# Side-chain replacements in a minibinder against the END3 EH domain

The target was the EH domain of the actin cytoskeleton-regulatory complex protein END3 from Lodderomyces elongisporus.

Target sequence: DKSTYETIYQLKNDRFGRIRFDSLESLYATLRNVPKSEISSAWNLVNPKSFETIDKDQTIVFLHILNQRENGKRIPRGVPASLRATFSKE

Starting binder sequence: MSARARAARVEVAAIKSTDEAVRAIRYLSRLQARLWRQGTRARDREARQLFGIVEGMLRRYRREGDREAVREARKQRAVMRREMRQ

Predicted structure:
């Protein structure tokens, strides 16, 4: 839900439009199916240069990955590549 | 409560600084106004949910004695009420 991700970004970004990993600790606490290692993995995926903060577009993709992983255990095995491809455009 | 409003409630509860609180209150007011002007029942319900979040923030910051956050929350509550009358 892109509108939900945008609201989270708008509430939590700093005055320069950047998000720190630890700015979203309250969100991470709500995740039941995403262990901390998977959260870190998602962060590294959207932030390959390992900057301390990420921008709006990276945040939206990051939150989408977390949401999919939170709900992804309920997707049948063999999830198609087309689903992963739509992920990259969000 | 909408998924967006639920997420907003979680995130505002974690706010620690006055500056962050003021920015959040202003954003919620702008979002509420946008939703109210769209005029559907679902958007109106969500706009009321956001108003409720700002009211909760006002109560919190009164308890904590954060005068600047209180001033902003009262200001935006008035703006939001005026918007919903239209």
């Amino acid at each position: 839900d892109k509108s939900t991700y945008e609201t989270i970004y708008q509430l939590k970004n700093d005055r320069f439009g950047r998000i720190r990993f630890d700015s979203l600790e309250s969100l991470y606490a709500t995740l039941r199916n995403v262990p901390k290692s998977e959260i870190s993995s998602a962060w590294n995926l959207v932030n390959p240069k390992s900057f301390e903060t990420i921008d709006k577009d990276q945040t939206i993709v990051f939150l989408h990955i977390l949401n999919q992983r939170e709900n992804g255990k309920r997707i049948p095995r063999g999830v198609p590549a087309s689903l992963r491809a739509t992920f990259s455009k969000e | 409560m909408s998924a967006r409003a639920r997420a907003a409630r979680v995130e505002v509860a974690a706010i620690k600084s006055t500056d962050e609180a003021v920015r959040a209150i202003r954003y919620l007011s702008r979002l509420q106004a946008r939703l109210w002007r769209q005029g559907t029942r679902a958007r109106d319900r969500e706009a009321r949910q956001l108003f409720g979040i700002v009211e909760g923030m006002l109560r919190r910051y009164r308890r904590e004695g954060d005068r600047e956050a209180v001033r902003e929350a009262r200001k935006q509550r008035a703006v939001m009420r005026r918007e919903m009358r239209q």

All structures and outcomes were computed rather than measured, with the effect of each change inferred from how a model rated the predicted interface.

## 1. Variant A7H, A8Y, E20D

With A7H, A8Y and E20D, the binder ranked far lower than the starting design, which remained the current lead. In binder helix 1, Ala7 had rested against target Ile8 and Ala8 had grazed target Thr7 and Leu11, while Glu20 in helix 2 had formed a salt bridge with target Lys12. The variant could not be placed reliably, so crowding by the new rings and the shorter reach of aspartate were only possible causes.

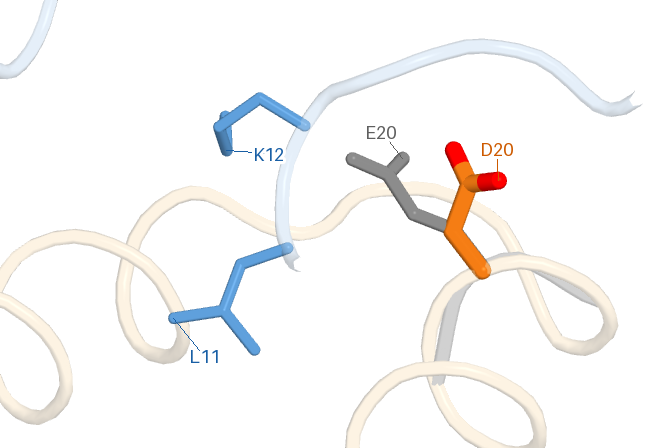
E20D near target Leu11 and Lys12, overlaid on the earlier pose, with the old side chain in gray, the new one in orange and target residues in blue. In every panel, a dashed line is a polar contact in that particular model; the discussion ignores those that don't recur across predictions.

## 2. Variant V12Y, E20M, Y27Q

The replacements V12Y, E20M and Y27Q were predicted to be highly damaging. Binder Val12 had packed against target Leu11, and Tyr27 in helix 2 had lain across target Thr7, Gln10 and Leu11, hydrogen bonding to the threonine. No dependable complex emerged. Added bulk at position 12, the lost charge at 20 and the missing ring at 27 could each have contributed.

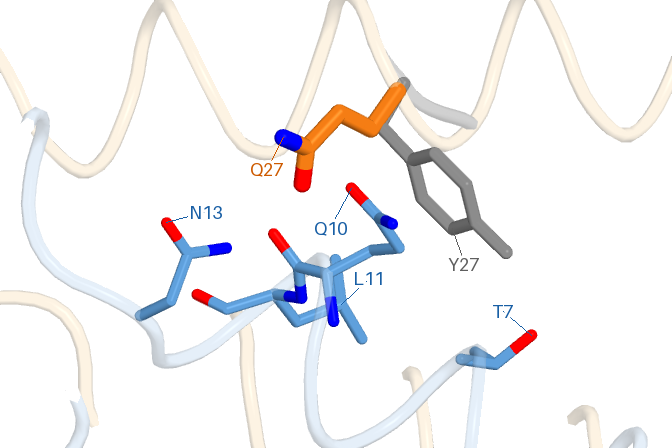
Y27Q superimposed on the earlier pose, beside target Thr7, Gln10, Leu11 and Asn13.

## 3. Variant R4N, A24E, L28R

Combining R4N, A24E and L28R made the design much less likely to bind, by the model. Binder Arg4 had leaned on target Ser3 and Thr7, while binder Leu28 and, marginally, Ala24 had touched target Leu11. The new arrangement was uncertain, but charged groups beside a leucine would plausibly have had to shed water without finding a partner on the target.

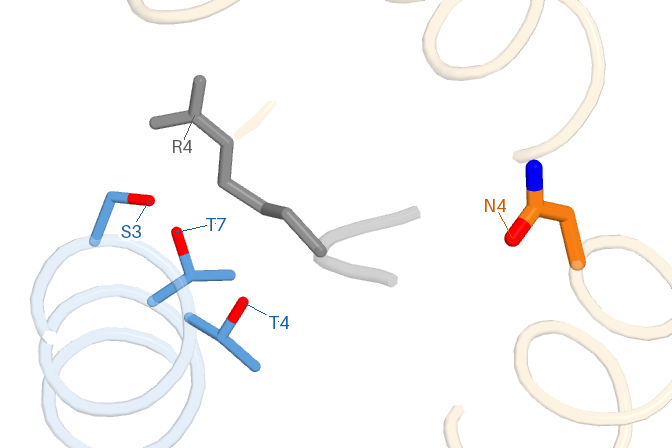
R4N laid onto the earlier pose, with target Ser3, Thr4 and Thr7.

## 4. Variant E11V, Q49E, A73L

Predicted affinity increased with E11V, Q49E and A73L, and this variant became the current lead. In binder helix 1, Glu11 had packed against target Ile8 and Lys12, formed a salt bridge with that lysine, and hydrogen bonded to target Lys12, Ser26 and Leu27. Valine gave up these polar interactions and settled against target Leu11, Lys12 and Leu27. Next door, binder Val10 gained packing on target Leu27 and a backbone hydrogen bond to target Ser26, while binder Arg4 reached target Thr4.

A compact nonpolar side chain apparently suited this leucine-lined patch. The replacements in helices 3 and 4 made no lasting contact with the target, although their share in the gain could not be separated.

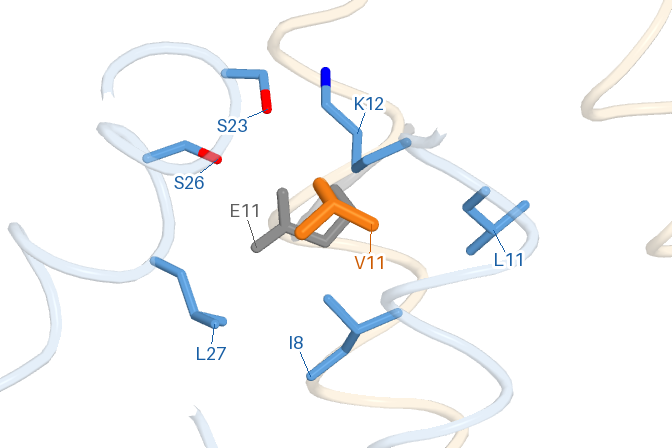
E11V among target Ile8, Leu11, Lys12, Ser23, Ser26 and Leu27.

## 5. Variant V10A, W36M, V79R

The variant carrying V10A, W36M and V79R was expected to be a much weaker binder than the current lead. Binder Val10 had fitted against target Ser26, Leu27 and Thr30, whereas alanine only brushed Ser26 and Thr30 and lacked the backbone hydrogen bond. Binder positions 36 and 79 did not engage the target, making the loss of valine's branched side chain the most direct explanation, though effects on the fold remained possible.

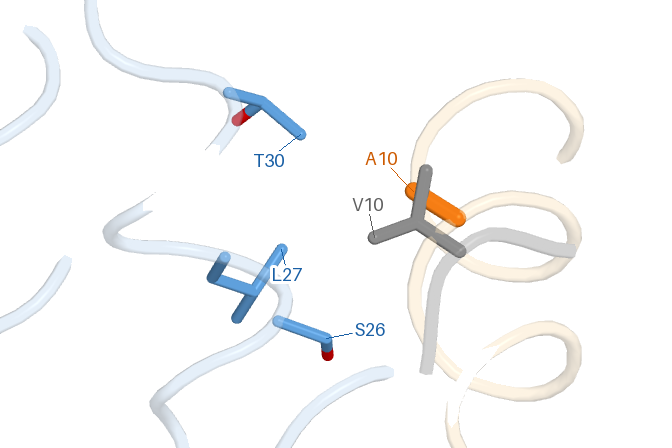
V10A facing target Ser26, Leu27 and Thr30.

## 6. Variant V10K, I15V, Y27L

Together, V10K, I15V and Y27L sharply decreased predicted affinity. No binding geometry could be trusted, leaving only the old contacts as a guide. Lysine brought a long, charged chain to where binder Val10 had met target Leu27, and leucine could not reproduce the hydrogen bond from binder Tyr27 to target Thr7. Ile15, in a binder loop, had merely skimmed target Lys12.

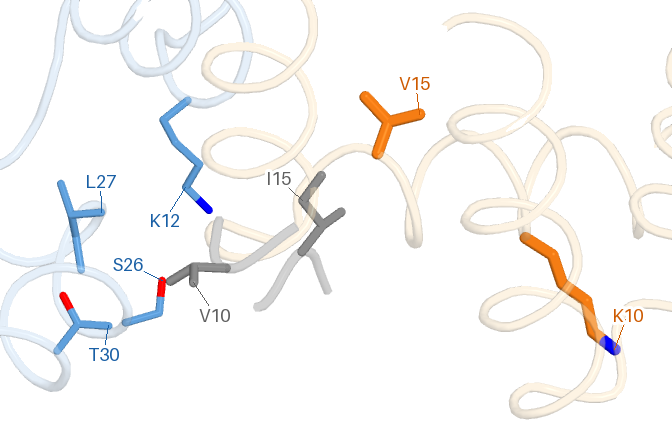
V10K and I15V overlaid on the earlier pose, with target Lys12, Ser26, Leu27 and Thr30.

## 7. Variant A3P, V11L, D66N

The design with A3P, V11L and D66N ranked far below the current lead. It had no well-defined position on the target. Leucine may have fitted poorly where binder Val11 had met target Leu11, Lys12 and Leu27, or proline may have disturbed the start of helix 1, near target Thr4. Binder Asp66 had sat in a loop outside the interface.

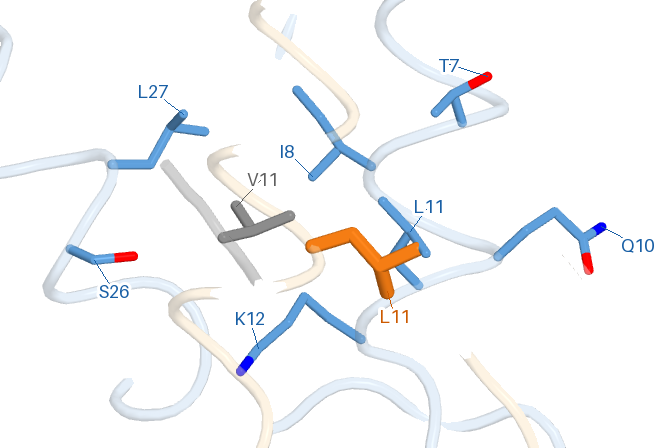
V11L placed on the earlier pose, amid target residues including Ile8, Leu11, Lys12 and Leu27.

## 8. Variant V10L, V12K, R23K

After V10L, V12K and R23K, the model judged binding far less likely. It offered no reliable complex. Lysine at binder position 12 put a charge where valine had covered target Leu11, a plausible penalty. The milder changes may also have mattered, since leucine altered the shape facing target Ser26, Leu27 and Thr30, and binder Arg23 in helix 2 had hydrogen bonded to the backbone of target Asn13.

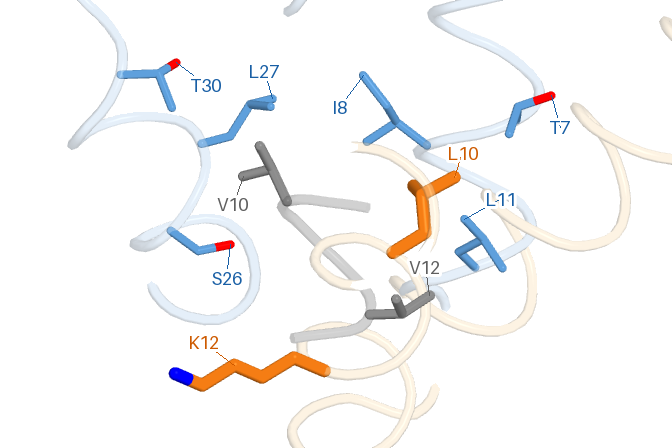
V10L and V12K superimposed on the earlier pose, with target Thr7, Ile8, Leu11, Ser26, Leu27 and Thr30.

## 9. Variant D44R

The single replacement D44R was predicted to be advantageous and was carried into the current lead. Neither aspartate nor arginine at this position in binder helix 3 touched the target consistently, so the contacts did not explain the gain. An indirect effect of reversing the charge was conceivable.

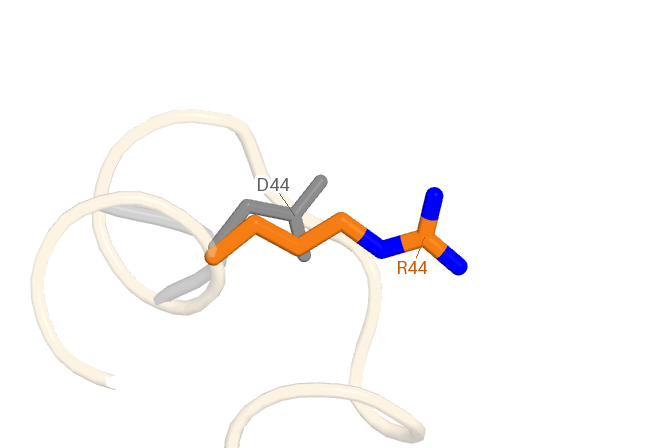
D44R, with no target residue near enough to be drawn.

## 10. Variant A8T, V10A, Q32F

Introducing A8T, V10A and Q32F greatly decreased predicted affinity. Binder Thr8 now packed against target Leu11, and position 32 stayed out of the interface. Binder Ala10, however, again lost the backbone hydrogen bond to target Ser26 and most of the packing around it. The same loss with different accompanying replacements strengthened the inference that alanine was too small here.

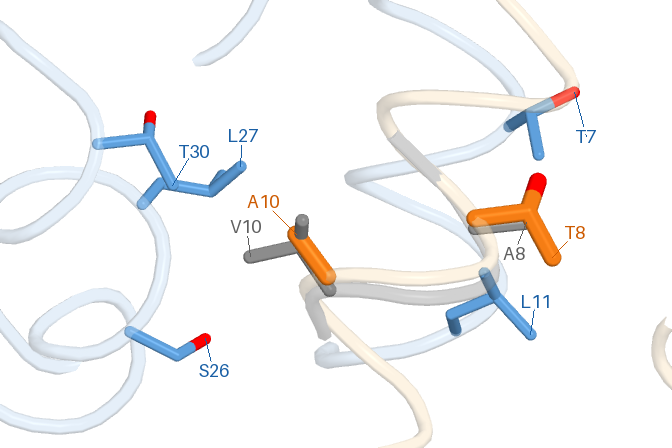
V10A and A8T beside target Thr7, Leu11, Ser26, Leu27 and Thr30.

## 11. Variant A3R, A14G, E49Q

With A3R, A14G and E49Q, the design was expected to be a stronger binder and became the current lead. Binder Ala3 had scarcely reached target Thr4, but the longer, positive arginine formed a salt bridge with target Asp1. Binder Gly14 lay lightly against target Lys12 and Ser26, much as alanine had against Ser26, and binder Val11 gained packing on target Ile8.

The salt bridge was a reasonable explanation, although it was not tested alone. Binder position 49 returned to its original glutamine, suggesting that Q49E had been dispensable.

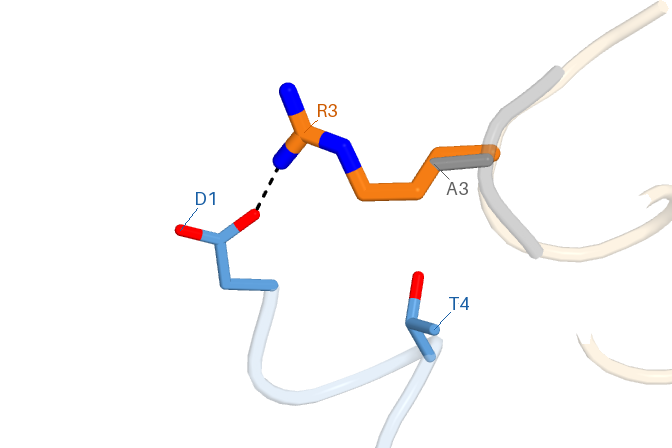
A3R next to target Asp1 and Thr4.

## 12. Variant E20V, R23M, L31E

The set E20V, R23M and L31E was predicted to be severely damaging. Nonpolar side chains at binder positions 20 and 23 could supply neither the salt bridge to target Lys12 nor the hydrogen bond to the backbone of target Asn13. Binder Glu31 also introduced a charge near target Thr7. Without a credible modelled complex, these remained candidate causes.

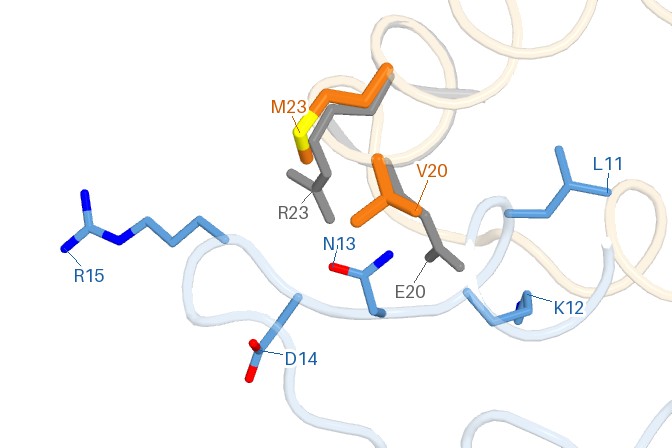
R23M and E20V overlaid on the earlier pose, along target Leu11, Lys12, Asn13, Asp14 and Arg15.

## 13. Variant A7T, A24S, L28Q

A binder bearing A7T, A24S and L28Q ranked much lower than the current lead. Its placement on the target was unresolved. Each replacement added a polar group opposite a hydrophobic target residue, Ile8 for binder position 7 and Leu11 for positions 24 and 28, which suggested that this surface preferred nonpolar partners.

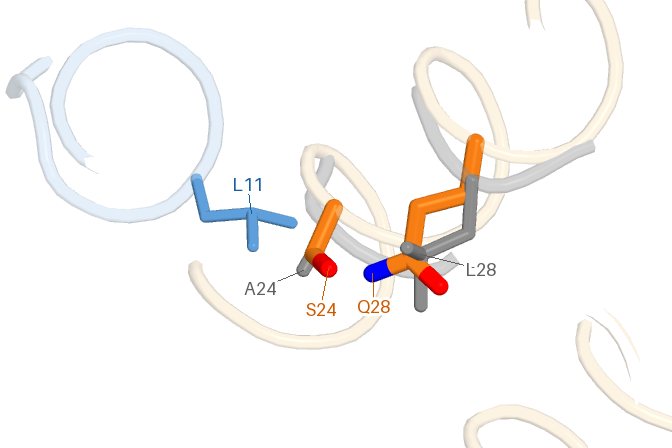
L28Q and A24S laid onto the earlier pose, beside target Leu11.

## 14. Variant R4Y, A8W, R23H

R4Y, A8W and R23H left the design far less likely to bind, according to the model. No convincing binding mode was found. Tryptophan may have crowded target Thr7 and Leu11, as tyrosine at binder position 8 might have done earlier. The variant also lacked the flexible arginines that had reached target Ser3 and Thr7 and the backbone of target Asn13.

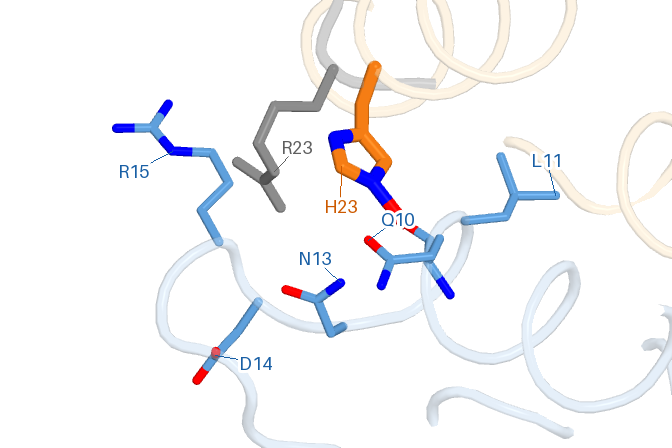
R23H near target Gln10, Leu11, Asn13, Asp14 and Arg15.

## 15. Variant G14I, Y27L, L28I

With G14I, Y27L and L28I, predicted affinity fell steeply. Unlike glycine, binder Ile14 packed extensively, against target Ile8, Leu11, Lys12, Ser26 and Leu27, with backbone hydrogen bonds to Lys12 and Ser26. The binder shifted, however: its Arg4 left target Ser3 and Thr7, and its Ala7 moved from target Ile8 to Thr4. Binder Leu27 kept contact with target Gln10 and Leu11 but lost Thr7, and binder Ile28 disengaged. The new packing seemingly did not compensate for disrupting the established fit.

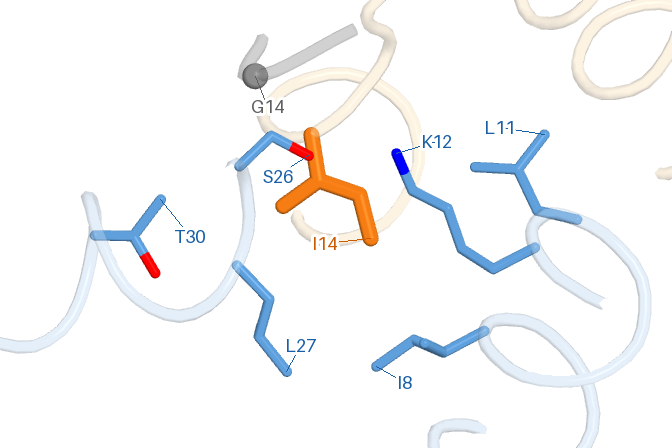
G14I, with the old binder laid onto the new pose, among target Ile8, Leu11, Lys12, Ser26, Leu27 and Thr30.

## 16. Variant V10S, R23G, L28M

The variant with V10S, R23G and L28M was expected to be a far weaker binder. Binder Ser10 retained the backbone hydrogen bond to target Ser26 but none of valine's packing. Binder Gly23 lost the link to target Asn13, and binder Met28 only grazed target Leu11. These losses apparently outweighed added packing by binder Arg4 on target Thr4 and binder Val11 on target Leu27.

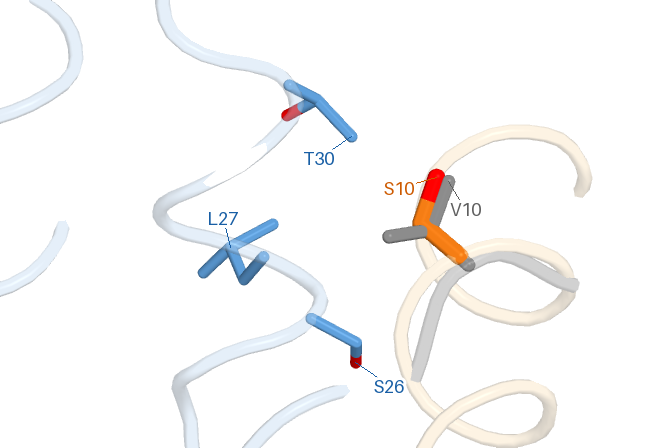
V10S opposite target Ser26, Leu27 and Thr30.

## The final design and what the predictions favored

Variant 11 was the best overall and ranked far higher than the starting design, from which it differed by A3R, E11V, A14G, D44R and A73L. Its interface was predicted with confidence.

Final binder sequence: MSRRARAARVVVAGIKSTDEAVRAIRYLSRLQARLWRQGTRARRREARQLFGIVEGMLRRYRREGDREAVRELRKQRAVMRREMRQ

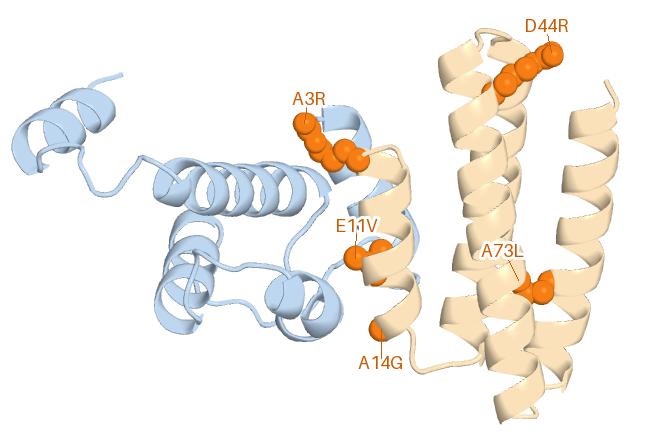
The whole final complex, with the target in pale blue, the binder in pale orange and side chains that differ from the start as orange spheres.

The predictions favored a closely fitted nonpolar face on binder helices 1 and 2. Val10 covered target Ser26, Leu27 and Thr30, and Val11 met target Ile8, Leu11 and Lys12. Binder Ala7 rested on target Ile8, while binder Val12, Tyr27 and Leu28 gathered around target Leu11. At the rim, the best design paired binder Arg3 with target Asp1 and binder Glu20 with target Lys12, and laid binder Arg4 along target Ser3 and Thr7. Its Arg23 and Tyr27 hydrogen bonded to the target's Asn13 backbone and Thr7, respectively.

Because only D44R, outside the interface, was tested alone, these positional preferences remained inferences. Within that limit, the predictions favored keeping valine at binder positions 10 and 11, small residues at 7, 8 and 14, and the polar partners at 20, 23 and 27. They argued against polar or charged side chains facing target Ile8 and Leu11, and against added bulk that could displace the helices, even when it brought new contacts.